Side-chain changes in a nanobody against a DUF2218 domain-containing protein

The target is a DUF2218 domain-containing protein: MPRSEARVATDRPHRYAKQLASHLGRRSETSWDEETGEGRLLFQNGTGSLTAVDGALLLSVESEAEHLDLLEDVVGRHLVRFGTKDELVVEWRRDTGEPGTSQRKAEDAE

The starting nanobody is: QVQLVESGGGMVQPGGSLRLSCAASGFTVNSYYMSWVRRAPGKGPEWVSDILDGTGYTWYADSVKGRFTISRDNAKNTLYLQMNSLKPEDTALYYCARLDYDLDSETYHWGQGTQVTVSS

Here is the predicted structure of the unmutated complex.
Amino acid sequence: MPRSEARVATDRPHRYAKQLASHLGRRSETSWDEETGEGRLLFQNGTGSLTAVDGALLLSVESEAEHLDLLEDVVGRHLVRFGTKDELVVEWRRDTGEPGTSQRKAEDAE
Amino acid sequence: QVQLVESGGGMVQPGGSLRLSCAASGFTVNSYYMSWVRRAPGKGPEWVSDILDGTGYTWYADSVKGRFTISRDNAKNTLYLQMNSLKPEDTALYYCARLDYDLDSETYHWGQGTQVTVSS
């Protein structure tokens, strides 16, 4: 199964991971284990994982290759919006050899 | 100024179809998390569907899944809700919403709503 991963440097990885799982859990099946610092996300097109480690939040998504950009967007855009004040940027690296996508705060209409 | 203007509502018989539009100004629809929410007479708000900014991942409430389709046209800066196989239970005032959120807060920008009435 194709896989994409991202490492997001932050001093608040548990807080971001918990909020991601909570917010996405409104629409999708998610879980978050506070003790292990691990979360899982179940989407129609694949799965994702969250791992809070010292100094970073580790993200992964797994799907058919044609859906990787969609799942990267779901996870990454939510994280960037939560992390607007920290100016988070998510850059994905795929195991398929294709370039991964990136997410950053959206620019408003001019 | 952020503005959302819904249109396309009306009366339709059960089994019919309608397409709602939400014309946005003051921001780019493709750059925001957008939603449709409805309020039936005498009831609180009920979430209908979301579309993610960027590539446009979509979510649907179980009550509308398979019958409604959210979409957008970035050239027209407009959000749509295609409603098929309409039922009397779909009768409601339908609102388009832009969701602004960060780690600590959520804020909705709402339009005025457009009325959908499904009756024989």

All structures and effects described here are computed predictions, not measurements.

The first candidate makes G54Y/D102G in the binder, and predicted binding suffers. Beforehand, G54 in CDR2 only grazes target D73 and R77, and D102 in CDR3 sits lightly against target R81, F82 and K85. The variant cannot be placed reliably, so the cause is uncertain, though losing an acid near two basic residues may contribute.

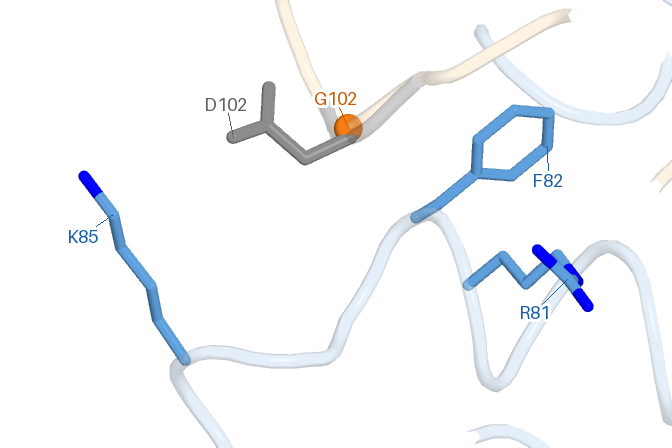
D102G is shown near target R81, F82 and K85, with the old side chain gray, the new one orange and target residues blue. Here and below, any dashes link polar atoms that lie close in one sampled model; the text counts only contacts that most of the models share.

Against the target, the D53E/D102E variant is predicted to outperform the starting design. Both acids grow by one carbon. In CDR2, D53 forms salt bridges with target R77 and R81; E53 keeps the bridge to R81 and still rests against R77. E102 remains peripheral, while binder Y32 gains packing against target R81. These small shifts do not clearly explain the gain. Both changes carry forward.

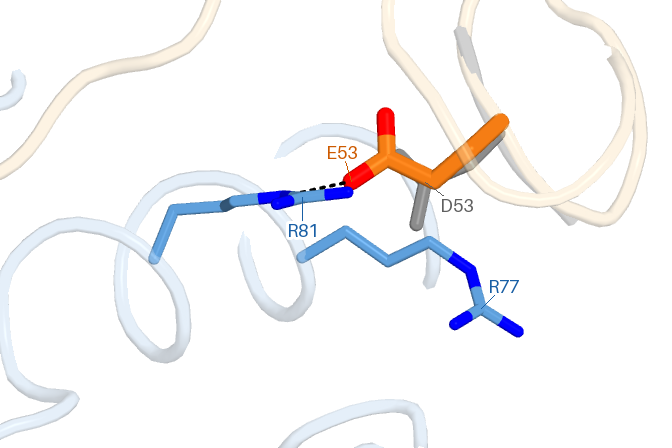
D53E is shown with target R77 and R81.

Predicted affinity for Y101D/E106L/Y108P is severely compromised. In CDR3, Y101 lies against target H23, H78, R81 and F82, E106 bonds to target H23 and R26, and Y108 just reaches that arginine. No dependable complex emerges. Lost packing, a lost salt bridge and a loop constrained by proline are all plausible causes.

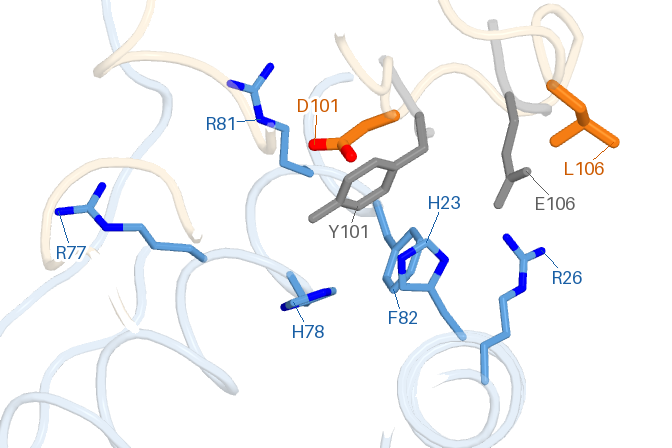
Y101D/E106L is laid onto the earlier pose beside target H23, R26, R77, H78, R81 and F82.

According to the prediction, Y32M/L103V makes the binder much worse at holding the target. Y32 in CDR1 contacts target R81 and hydrogen-bonds to target D108, while L103 in CDR3 nestles among target R15, Y16, Q19 and F82. The new contacts are uncertain, but methionine lacks tyrosine's hydroxyl, and valine may be too short to fill leucine's place.

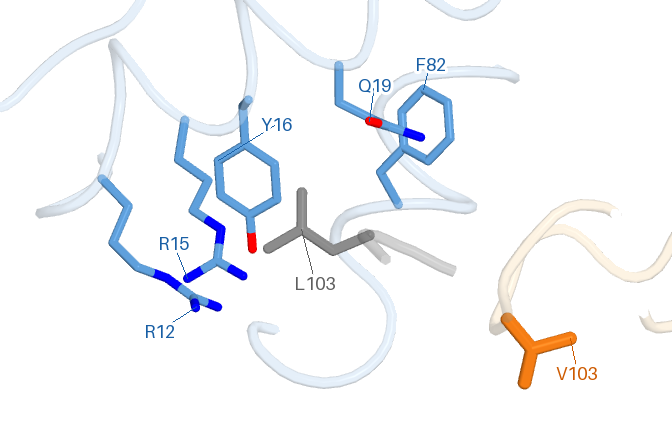
L103V is laid onto the earlier pose beside target R12, R15, Y16, Q19 and F82.

Once Y33I/L103I is made, the binder is expected to grip far more loosely than the best design so far. It gives up the CDR1 ring that meets target H78, and the side chain facing target Y16 and F82 now branches closer to the backbone. Shape may matter as much as hydrophobicity here, although no trustworthy structure shows which change is responsible.

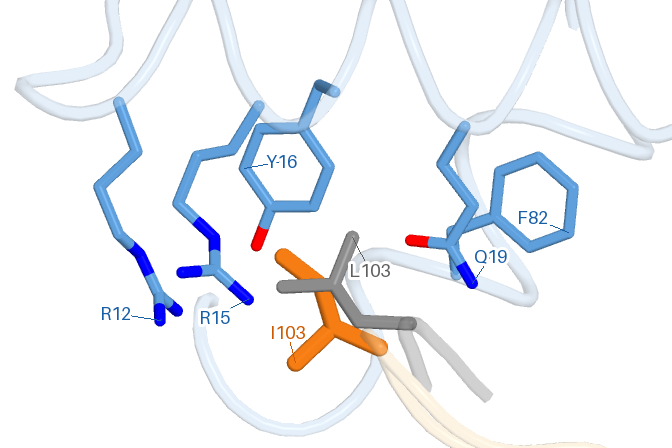
L103I is shown with target R12, R15, Y16, Q19 and F82.

With Y32R/G54Y/T55S, predicted binding improves. Y54 packs against target R77, which glycine hardly reaches, and S55 keeps a hydrogen bond and packing with target D73, though the backbone bond goes. R32 has no stable partner, and binder Y57 and E106 lose hydrogen bonds to target Q44 and H23, respectively. A ring against arginine may outweigh these losses, but G54Y also appears in the unfavorable first candidate, so its companions seem to matter. All three changes are kept.

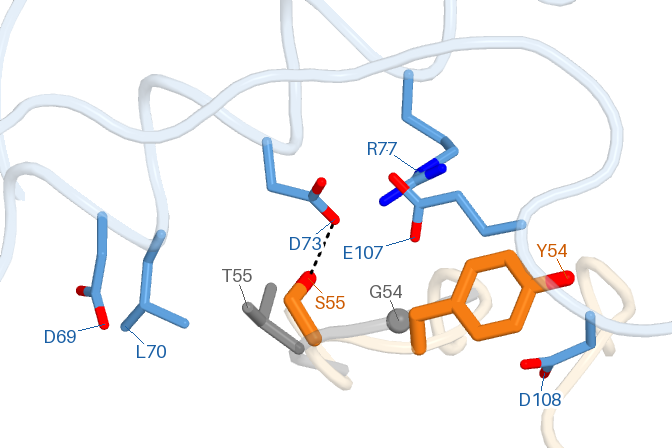
G54Y/T55S is shown with target D69, L70, D73, R77, E107 and D108.

The E53D/Y101L/L103I variant performs far worse in the model than the best design so far. D53 and L101 retain their predecessors' partners. I103 still packs against target R15 and Y16, but meets target Q19 and F82 through backbone hydrogen bonds instead of packing. New polar contacts elsewhere, including a salt bridge from binder R32 to target D108, do not rescue it. A poorer fit at 103 is a reasonable but unproven explanation.

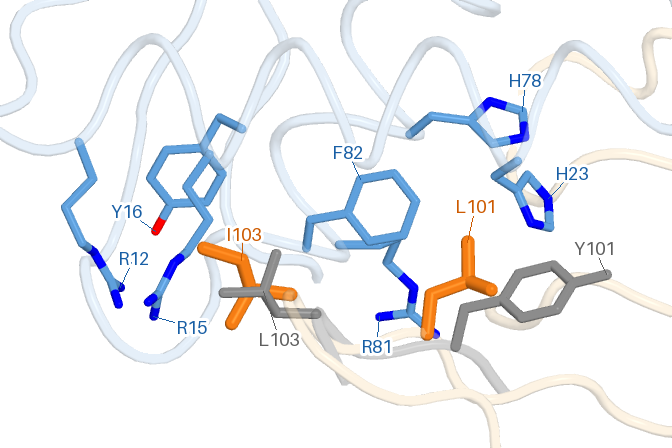
Y101L/L103I is shown with target R12, R15, Y16, H23, H78, R81 and F82.

For S55T/W59D, computed affinity falls sharply, and the binding arrangement is unresolved. S55 bonds to target D73, while W59 in CDR2 covers target R27 and V74 and hydrogen-bonds to target S28. Threonine has already served at 55, so suspicion falls on replacing the broad indole with a small acid.

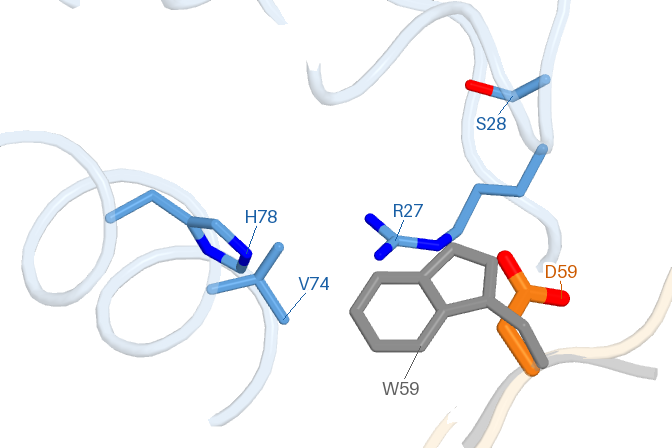
W59D is shown with target R27, S28, V74 and H78.

The prediction for L52F/Y101R is a much weaker hold, with no reliable placement on the target. L52 in CDR2 fits against target D73, V74 and R77, where phenylalanine could crowd the helix. Arginine at 101 would replace a ring beside target H23, R81 and F82 with a positive charge that R81 may repel.

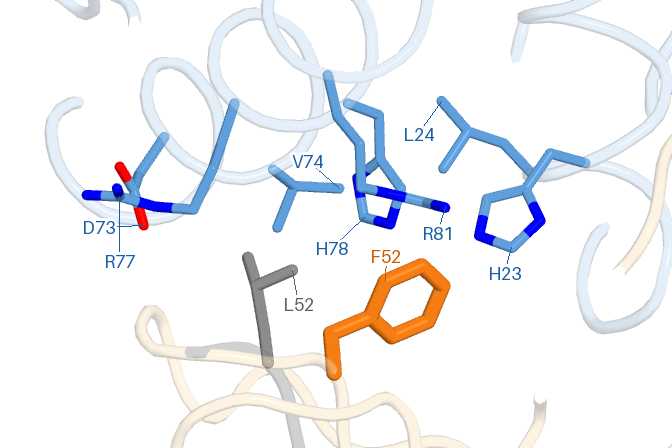
L52F is shown with target H23, L24, D73, V74, R77, H78 and R81.

Once W59Q/L103W is made, the modelled grip is far looser than that of the best design so far. Glutamine offers less surface than tryptophan to target R27 and V74, and tryptophan may overfill leucine's site by target Y16 and F82. Both ideas are inferences from the old contacts, since the new ones cannot be established.

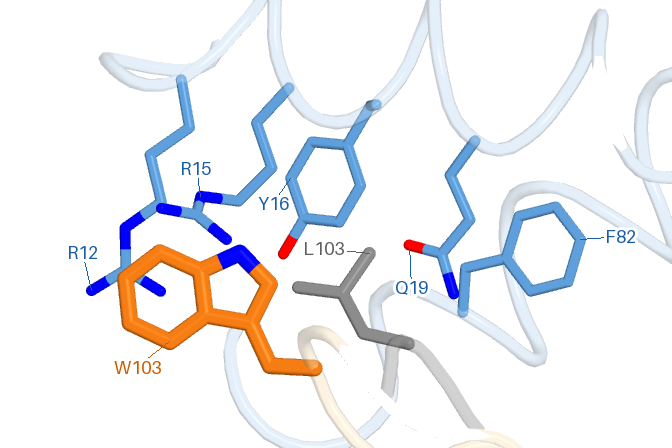
L103W is shown with target R12, R15, Y16, Q19 and F82.

With Y54G/S55M, computed binding improves. Returning to glycine gives up the packing against target R77. However, where serine contacts only target D73, M55 stretches along target D69, L70 and D73 and makes a backbone hydrogen bond to the last. Binder L52 gains target H78, and binder Y57 regains target F43 and Q44 while losing a bond to target N45. The flexible, nonpolar methionine may seat CDR2 better along this helix. Both changes carry forward.

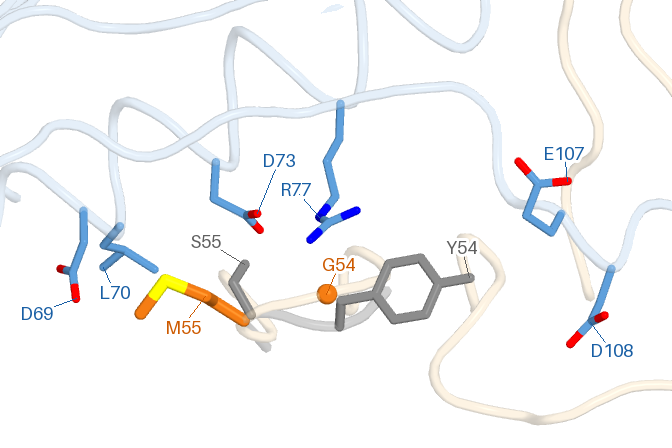
Y54G/S55M is shown with target D69, L70, D73, R77, E107 and D108.

Against the target, S31L/D50P is predicted to fare far worse than the best design so far. In CDR1, L31 loses serine's backbone hydrogen bond to target R81. In CDR2, P50 still touches target R27 but cannot replace aspartate's salt bridge, and binder framework residue W47 loses the same arginine. Leaving that charge without its partner is a likely cost, despite a new hydrogen bond to it from binder Y33.

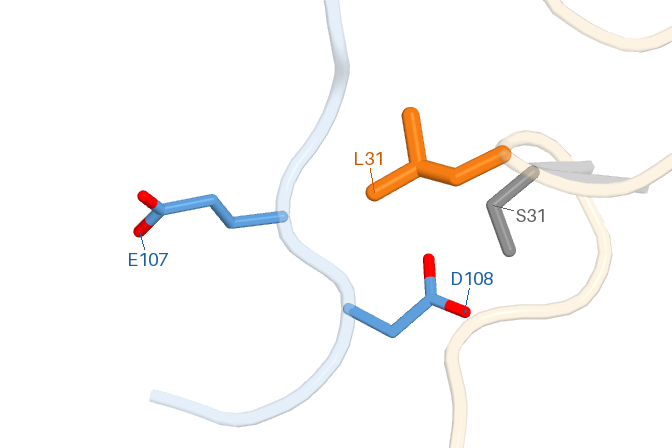
S31L is shown with target E107 and D108.

Expected affinity for Y101H/L103W is greatly reduced, and the model settles on no convincing complex. Histidine offers a smaller ring than tyrosine to target H23, H78, R81 and F82. Tryptophan again replaces the leucine lodged among target R15, Y16, Q19 and F82. Its second poor showing suggests excess bulk, though each comes with another change.

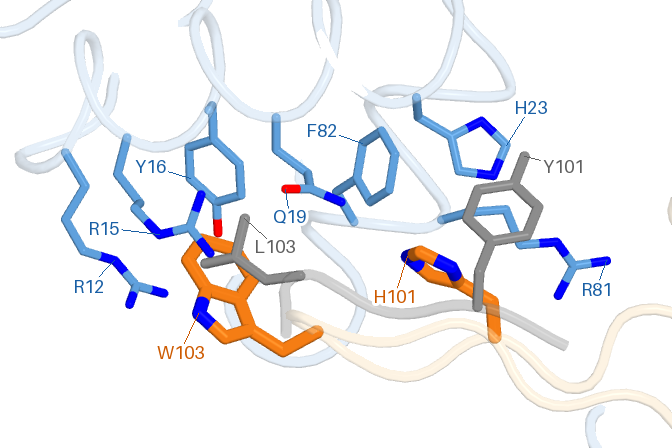
Y101H/L103W is laid onto the earlier pose beside target R12, R15, Y16, Q19, H23, R81 and F82.

According to the prediction, R32Y/Y101L/E102D makes the binder worse at holding the target. Y32 removes a like-charge approach to target R81, but also loses arginine's packing and its salt bridge to target E110. L101 keeps target H23 and F82 while losing H78 and R81, and position 102 stays marginal. The lost contacts at either 32 or 101 could account for the decline.

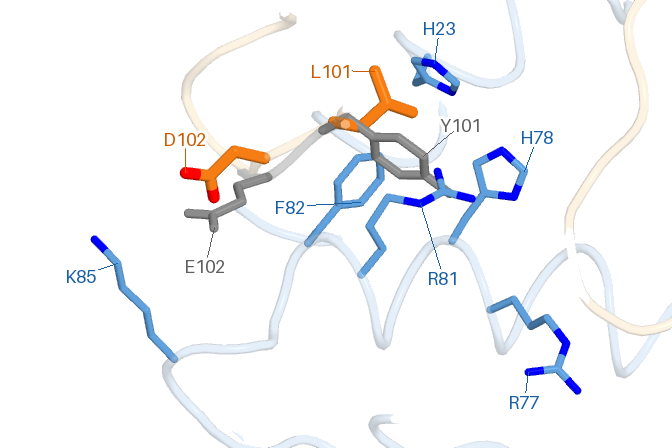
Y101L/E102D is shown with target H23, R77, H78, R81, F82 and K85.

After Y57T/D104T, the binder is expected to grip much more loosely than the best design so far. Y57 in CDR2 rests on target F43, L70 and V74 and bonds to the backbone of target Q44, while D104 in CDR3 pairs with target R15. The variant's position is uncertain, but threonine has neither the ring's reach nor the acid's charge.

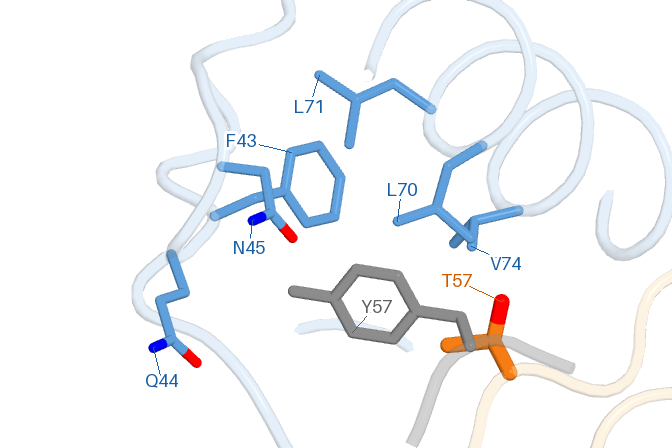
Y57T is shown with target F43, Q44, N45, L70, L71 and V74.

With L52V/Y101E, predicted binding improves. V52 keeps leucine's contact with target H78 but releases target V74. E101 still packs against target H23 and F82 and adds a hydrogen bond to that histidine. It leaves target H78 and R81, which binder Y33 now covers. Binder R32 pairs with target D108 and no longer crowds target R81, though binder S31 and L103 each lose a backbone hydrogen bond. The smaller side chains may let their neighbors settle, and an acid plausibly suits these basic surroundings. Both changes are kept.

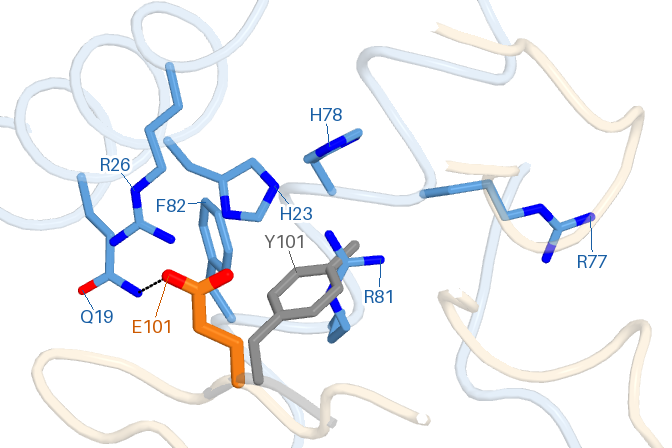
Y101E is shown with target Q19, H23, R26, R77, H78, R81 and F82.

The G26Y/G54E variant is computed to perform far worse than the best design so far, with no clear bound arrangement. G26 in CDR1 has no lasting target contact, and G54 only brushes target D73 and R77, so the contacts explain little. Glutamate might be repelled by target D73, or either change might disturb its loop.

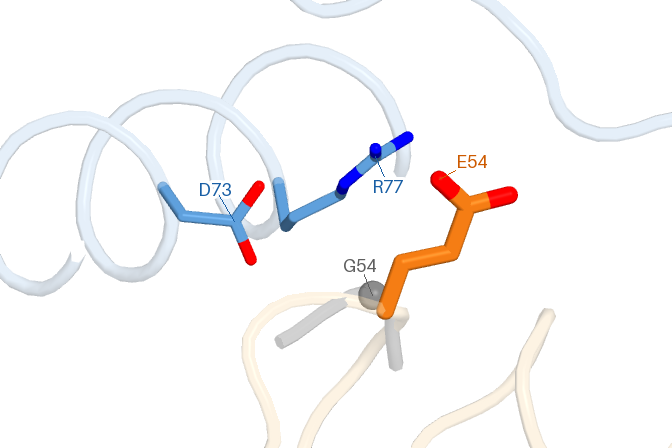
G54E is laid onto the earlier pose beside target D73 and R77.

Predicted affinity for G26F/S31N is essentially unaltered. F26, like glycine, makes no steady contact with the target. N31 trades serine's hydrogen bond to target D108 for packing against target A106 and a bond to the backbone of target E107, while binder T28 bonds to the backbone of target A109. These exchanges along the target's tail seem to balance out, and neither change is kept.

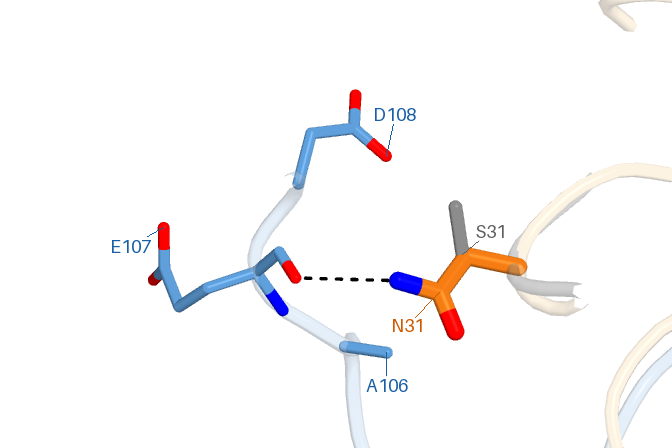
S31N is shown with target A106, E107 and D108.

The best design overall comes from the L52V/Y101E candidate. It differs from the start by Y32R/L52V/D53E/T55M/Y101E/D102E and is predicted to bind far better, with a confidently modelled interface.

Its sequence is: QVQLVESGGGMVQPGGSLRLSCAASGFTVNSRYMSWVRRAPGKGPEWVSDIVEGMGYTWYADSVKGRFTISRDNAKNTLYLQMNSLKPEDTALYYCARLDEELDSETYHWGQGTQVTVSS

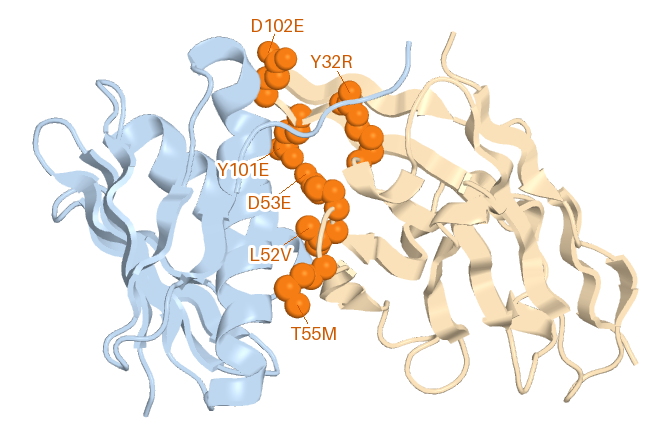
The final complex shows the target in pale blue, the binder in pale orange and the side chains that differ from the start as orange spheres.

For this target, the predictions favor acidic side chains facing its basic residues: binder D50 with target R27, E53 with target R81, E102 with target K85, D104 with target R15, and E106 with target R26. Binder E101 adds a hydrogen bond to target H23, and binder R32 meets the acidic tail at target D108.

Between these charges, they favor nonpolar side chains of suitable size. Binder Y33 covers target H23, H78 and R81, binder Y57 covers target F43, L70 and V74, and binder W59 spans target L24, R27, V74 and H78. A compact V52, a long M55 beside G54, and L103 against target R15, Y16 and Q19 complete the binder's surface.

Because every candidate combines changes, advice on single positions remains an inference. With that limit, the predictions favor keeping leucine at binder position 103 over valine, isoleucine or tryptophan. They also argue against removing the binder's rings at 33, 57 and 59, neutralizing its acids at 50, 104 and 106, or introducing phenylalanine at 52, glutamate at 54 or arginine at 101.